Substitutions in a minibinder against a Collinsella C40 family peptidase

The target was a C40 family peptidase from Collinsella, possibly a single domain of it: QPQTPSQPEAPSKPSKPSTPDYGSDSGNAPSSVVDIALAQVGKEYVYGTAGPNTFDCSGLVSYSYAQVGYSITHWSQGQFNLVQSKGHLVRSTSSLKPGDLVFWGYSATSIYHVGIYIGGGRYVHASMPGVGVVTATLNTGSSTYMGGGSPV

The starting binder had 77 residues: MNKKEKRVVKITKKALKEKKNKKILKKIYKTKDKKKKGKLETELTLQIMKEYKITSLPDNHYYPITMSIVQDVAASQ

The two are predicted to dock like this:
Amino acid sequence: QPQTPSQPEAPSKPSKPSTPDYGSDSGNAPSSVVDIALAQVGKEYVYGTAGPNTFDCSGLVSYSYAQVGYSITHWSQGQFNLVQSKGHLVRSTSSLKPGDLVFWGYSATSIYHVGIYIGGGRYVHASMPGVGVVTATLNTGSSTYMGGGSPV
Amino acid sequence: MNKKEKRVVKITKKALKEKKNKKILKKIYKTKDKKKKGKLETELTLQIMKEYKITSLPDNHYYPITMSIVQDVAASQ
Repeated sequence: QPQTPSQPEAPSKPSKPSTPDYGSDSGNAPSSVVDIALAQVGKEYVYGTAGPNTFDCSGLVSYSYAQVGYSITHWSQGQFNLVQSKGHLVRSTSSLKPGDLVFWGYSATSIYHVGIYIGGGRYVHASMPGVGVVTATLNTGSSTYMGGGSPV
Repeated sequence: MNKKEKRVVKITKKALKEKKNKKILKKIYKTKDKKKKGKLETELTLQIMKEYKITSLPDNHYYPITMSIVQDVAASQ
């Protein structure tokens, strides 16, 4: 099973991709997570790191949430599983709230990237080496977009 | 995946069949230290992206796609 660079270990993988279940409400993440994540813009991407100086995609998430008192695994698949287990996974941008996580993958069991929604159709993420932590426009029409929601 | 993402998958898989890259894949497979393995995987990924001009677009995350394929193929060495 492919992993994002931030993954310590992959869970057992299915033989075929699965389609996630989507809810109707993304939950309520603390709004201060957005301010913390945005403060990291311009910092470098380094595989396997979770701040304060460098980040990978799931490391930015775990770092930002840790600053507001939530311990979240440094693993994009685990972060997706958490959002889904809380019934918070939504597809539509109109259902997302600032602080929600947004995910990309081949399937619900093959997540490879994550960012933090900041409102206005935008998100912040640790993109890749050489680019670092940046903001970007969310495209929910991408075939690899897997939805988003609050991990809390 | 969209057409451009499918093309990145095909290009990455082709690149990983080249003799020079197979050598690196075997080194990745043999590397036990997770930090060193991750560094080798990242370096090969960026090398392939540069060589084959795989450039991220505003709505496409090509680095994770190529990286995941590198990791998957290296594990099967």

All structures and outcomes here were computed, and none was measured experimentally.

The first variant, M1S+L46M+P64A, ranked worse than the start. Binder Met1 had rested on target Tyr106, Leu46 on Pro129, and Pro64 on Tyr112 and His113. The variant could not be placed reliably, so the cost of each substitution was unclear, and the start remained the reference.

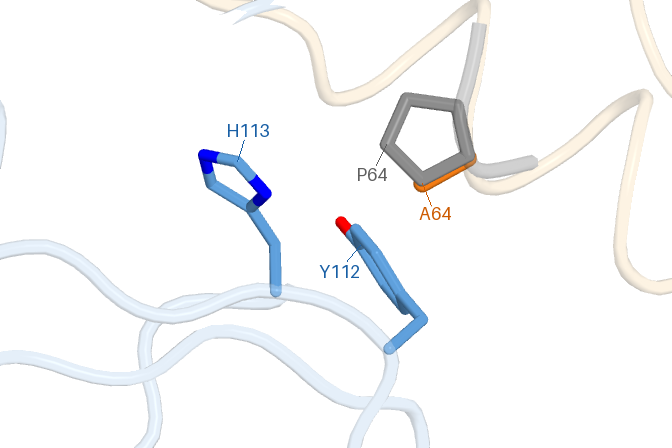
P64A, old side chain gray and new orange, with target Tyr112 and His113 in blue. Dashes in these pictures mark polar contacts in a single prediction; only those that persist from model to model count as bonds in the text.

Y63F came out far ahead in the prediction and became the reference. In the binder's fourth helix, either ring lay against target Tyr45, Met128 and Pro129. Only the hydroxyl had gone, which suggested that this largely hydrophobic patch accommodated it poorly.

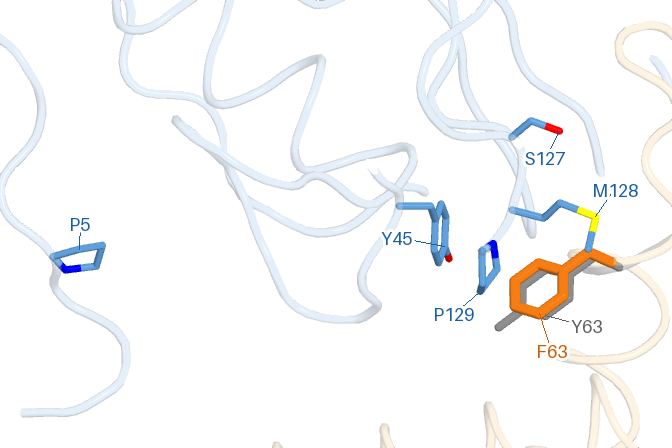
Y63F with target Tyr45, Met128 and Pro129.

E5R underperformed in silico and was dropped. Glu5, in the binder's first helix, had grazed target Ser142 and Thr144, and arginine added only a brush with Tyr112. Meanwhile binder Pro64 lost its packing against that tyrosine, perhaps explaining the decline.

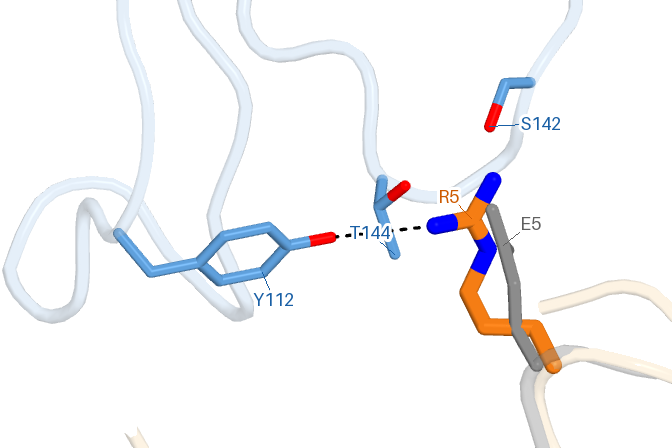
E5R with target Tyr112, Ser142 and Thr144.

D59E+Y62N+F63Y ranked far worse. Binder positions 59 and 62 held no lasting contact afterward, and residue 63 kept its partners. Restoring the hydroxyl probably did the damage, which new hydrogen bonds from binder Asn2 and Glu5 to target residues 142 to 144 did not offset.

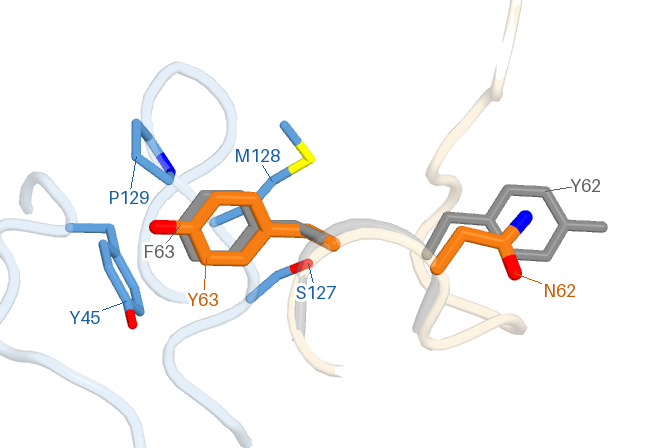
F63Y and Y62N with target Tyr45, Met128 and Pro129.

K10E+F63Y+V73A was predicted to bind much worse. Binder positions 10 and 73 had no stable target partner before or after, again pointing toward the tyrosine at 63.

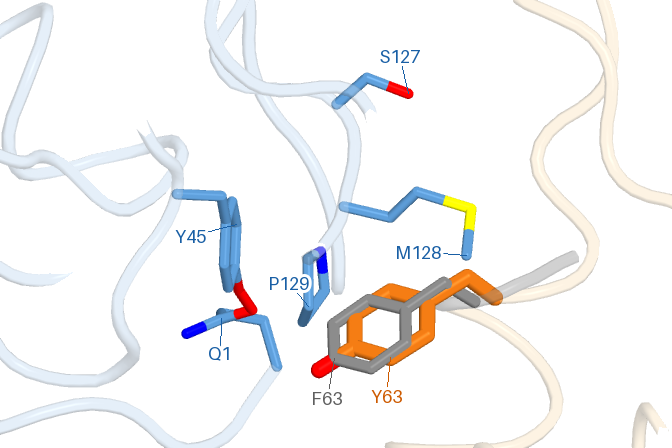
F63Y with target Tyr45, Met128 and Pro129.

E5L+L46I+F63W was computed to be strongly unfavorable. Binder Leu5 gained packing against target Tyr106 and Tyr112, Ile46 stayed on Pro129, and Trp63 added a hydrogen bond to Tyr45. However, the binder shifted, losing the hydrogen bonds from its Met1 and Ser68 to target Ser143 and Tyr106. The rearrangement may have cost more than the new contacts returned.

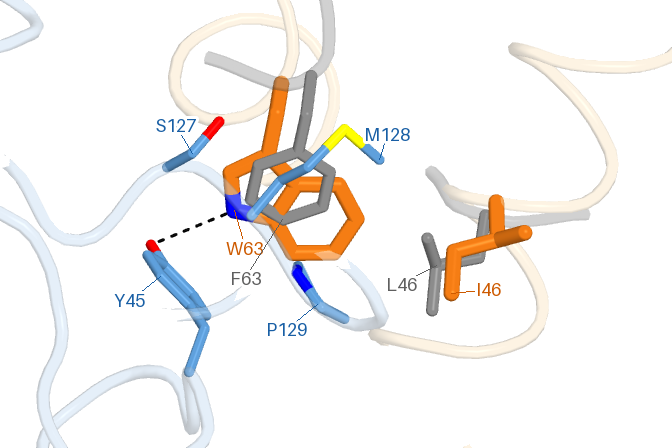
F63W and L46I with target Tyr45, Met128 and Pro129.

M49F+S56T+F63L fell far behind in the prediction. All three original binder residues had touched target Met128, Met49 only lightly. Losing the aromatic ring at 63 was a plausible cause, but the variant gave no dependable binding geometry to confirm it.

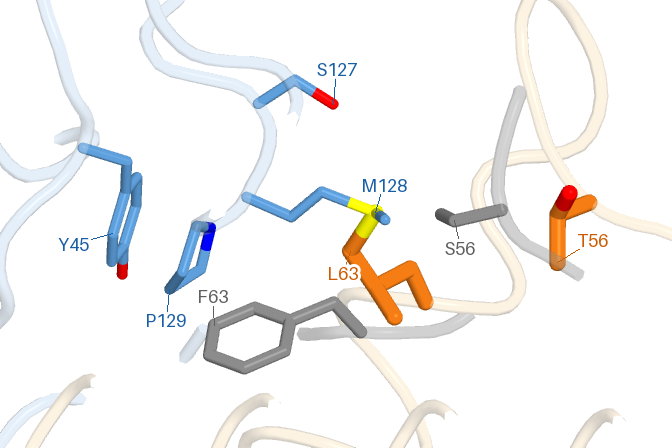
F63L and S56T with target Tyr45, Met128 and Pro129.

M1A+L46F+S68L ranked far below the reference. It shortened the side chain lying on target Tyr106 and Thr144, enlarged the one on Pro129, and removed the hydroxyl bonded to Tyr106. Any of these could have mattered, and the binder's placement became uncertain.

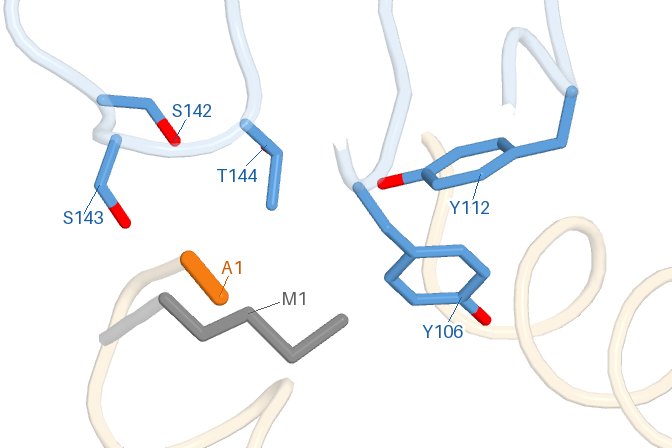
M1A, overlaid on the reference pose, with target Tyr106, Ser143 and Thr144.

H61Q+F63Y+Q71W underperformed badly in silico. Binder His61 had sat against target Trp104 and His113 while hydrogen bonding to Tyr123, and binder Gln71 had bonded to target Tyr47. No reliable complex emerged, and replacing these residues could not be separated from restoring the hydroxyl at 63.

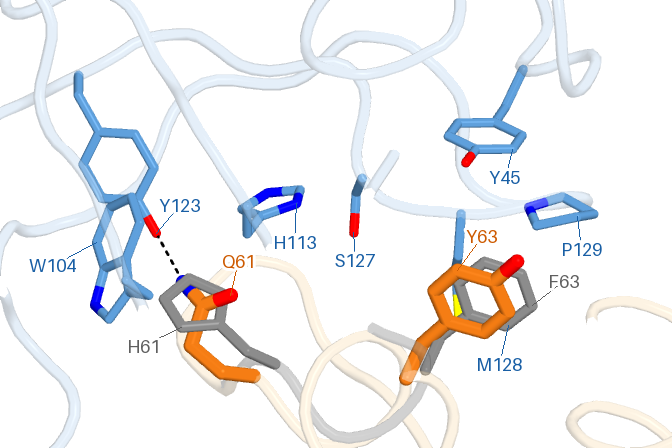
H61Q and F63Y with target Tyr45, Trp104, His113 and Tyr123.

M67Y was predicted to bind far worse. Met67, in the binder's fourth helix, had leaned on target Tyr47. A bulky, rigid ring probably could not fit where the flexible methionine had, though the variant's pose was too uncertain to show this.

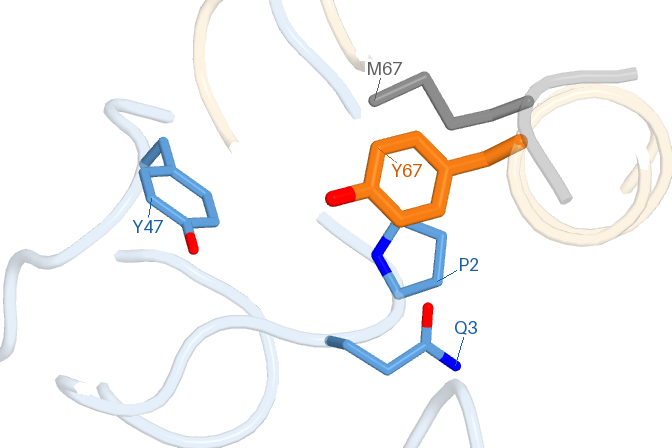
M67Y with target Tyr47.

E41F left the ranking essentially unchanged and was not kept. Glu41, in the binder's third helix, had only skimmed target Tyr47, and phenylalanine found no lasting partner, consistent with a peripheral position.

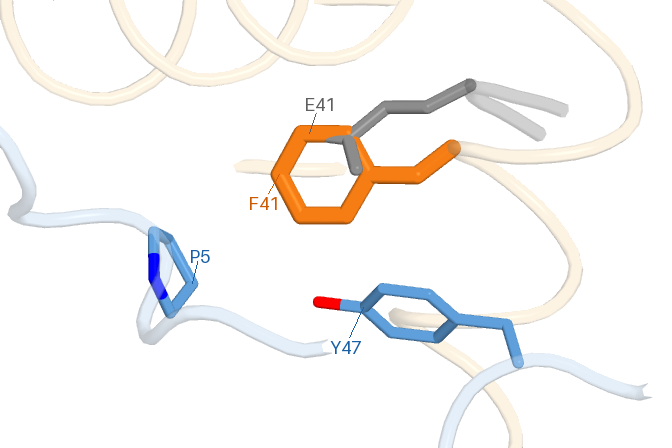
E41F with target Pro5 and Tyr47.

L57M+F63W+P64A came out about level, so the reference stood. Binder residue 57 stayed disengaged, Trp63 kept the phenylalanine's packing and hydrogen bonded to target Tyr45, and Ala64 still reached target Tyr112 and His113. Tryptophan and alanine thus seemed tolerable in this combination, although each had appeared in a poorer variant.

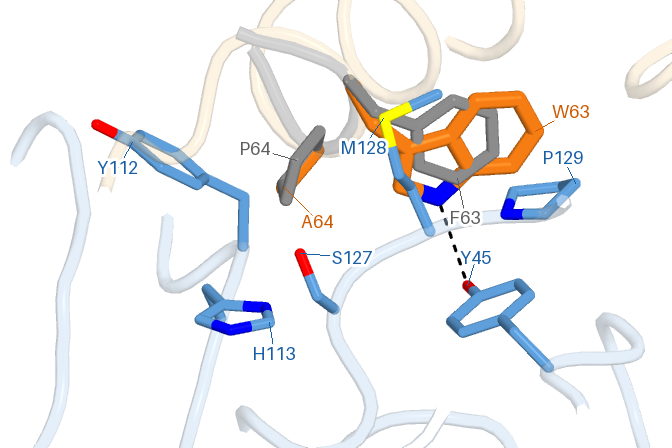
F63W and P64A with target Tyr45, Tyr112, His113 and Met128.

D59E+V73A+S76A outperformed the reference in silico and replaced it. In the loop before the binder's fourth helix, Asp59 had scarcely reached target Thr137. Glutamate, one methylene longer, hydrogen bonded to that residue's backbone and packed against target Ala136. Binder Pro58 also gained a backbone hydrogen bond to target Tyr123 and contact with Val134. Positions 73 and 76 stayed off the interface, making Glu59 the likeliest contributor, although it was never tested alone and had not made these contacts alongside Y62N+F63Y.

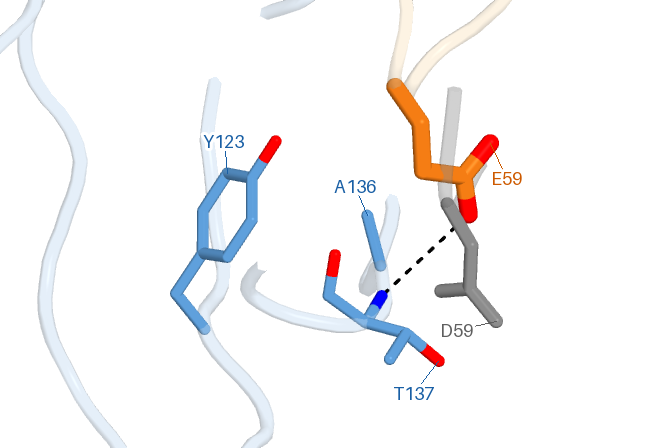
D59E with target Tyr123, Ala136 and Thr137.

T42I+H61E+Q71F ranked far worse than this new reference. Binder residue 61 traded target Trp104, His113 and Tyr123 for His125 and Ser127, and binder Pro58 and Glu59 lost their hydrogen bonds. Binder Ile42 and Phe71 both lay against target Tyr47, but the glutamine's bond to it was gone. The added hydrophobic contact apparently could not replace that polar network.

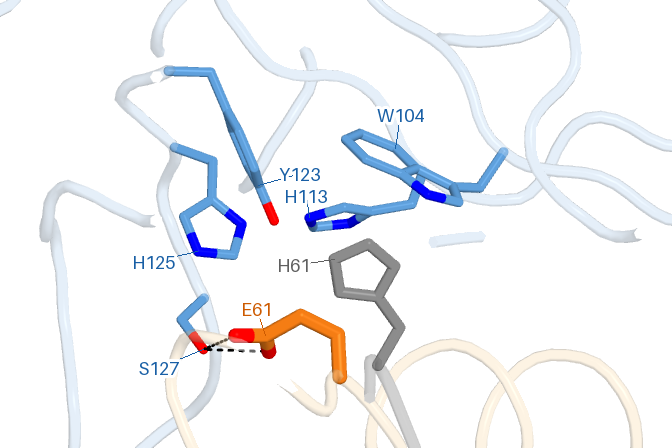
H61E with target Trp104, His113, Tyr123, His125 and Ser127.

T42E+L46Y+A76R was computed to be highly unfavorable. Binder Thr42 had lightly touched target Tyr47 and Pro129, Leu46 had rested on that proline, and Ala76 had no partner. Charge and bulk beside this patch may have been unwelcome, but no trustworthy pose was obtained.

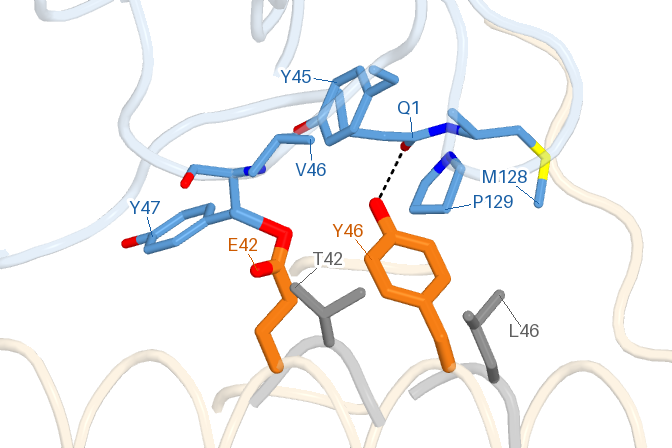
T42E and L46Y with target Tyr47, Met128 and Pro129.

With P64V, the design came out far behind in the prediction. Valine kept target Tyr112 but lost His113, and binder Pro58 and Glu59 lost their bonds to target Tyr123 and Thr137. Since alanine had retained both packing partners, valine's branched shape seemed a likelier problem than the absence of proline.

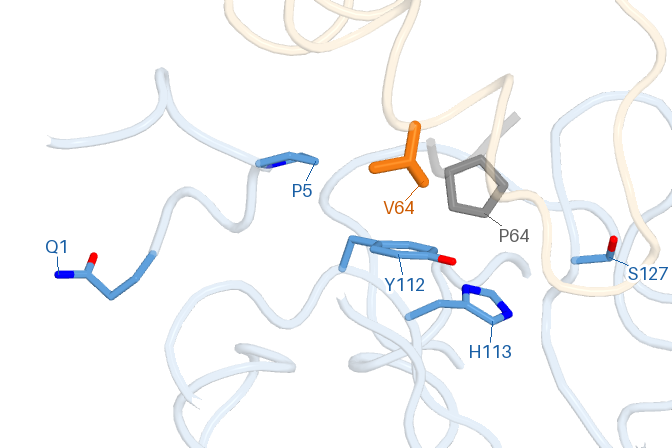
P64V with target Tyr112 and His113.

M1F ranked much worse. At the binder's N-terminus, phenylalanine preserved the packing against target Tyr106 and Thr144 and the backbone bond to Ser143. Yet the binder moved, and its Glu59 let go of target Ala136 and Thr137. Accommodating the ring apparently carried a cost elsewhere.

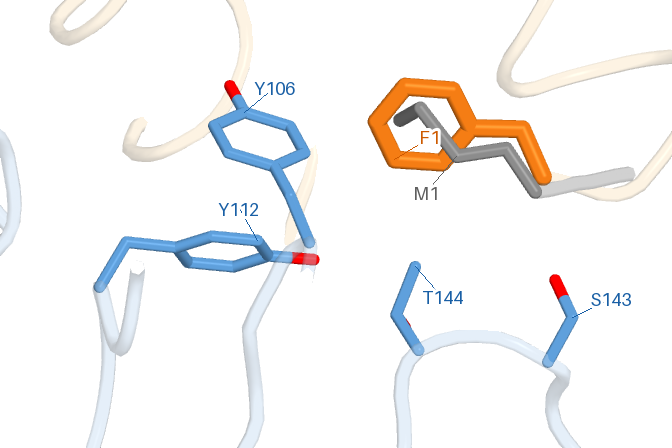
M1F with target Tyr106, Ser143 and Thr144.

I11T+K34P+L57S was predicted to bind better and was kept. Binder positions 11 and 34, in the first and third helices, made no persistent target contact before or after. Binder Ser57 newly grazed target Ser127, while Pro58 lost its bond to target Tyr123. These contacts did not explain the gain.

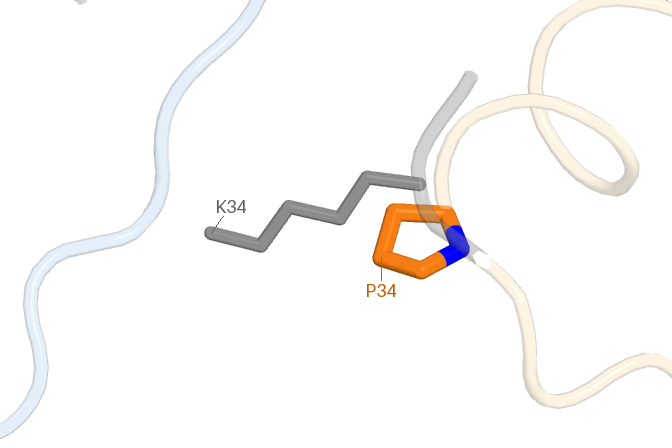
K34P, with no target residue near enough to draw.

The best design thus carried I11T+K34P+L57S+D59E+Y63F+V73A+S76A, ranked far better than the start, and had a confidently predicted interface: MNKKEKRVVKTTKKALKEKKNKKILKKIYKTKDPKKKGKLETELTLQIMKEYKITSSPENHYFPITMSIVQDAAAAQ

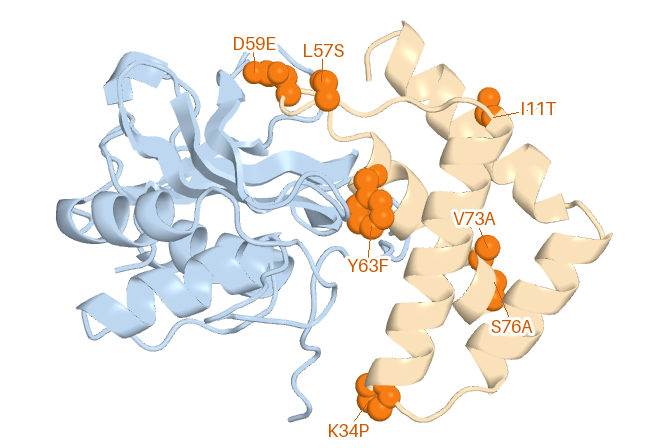
The final complex, with the target pale blue, the binder pale orange and substituted side chains as orange spheres.

Overall, the predictions favored an interface carried by the binder's fourth helix and the preceding loop. The clearest preference was phenylalanine at 63 against target Tyr45, Met128 and Pro129, with tryptophan tolerated in one combination. They also favored a compact residue at 64 against target Tyr112 and His113, flexible methionine at 67 on Tyr47, and methionine at 1 on Tyr106.

Less directly, the predictions supported histidine at 61 among target Trp104, His113 and Tyr123, glutamate at 59 reaching the Thr137 backbone, leucine at 46 on Pro129, and hydrogen-bonding side chains at 68 and 71 for Tyr106 and Tyr47. The binder residues they argued against were Tyr63, Val64, Tyr67, Phe1 and Arg5, along with combinations that gained new contacts at the expense of established hydrogen bonds.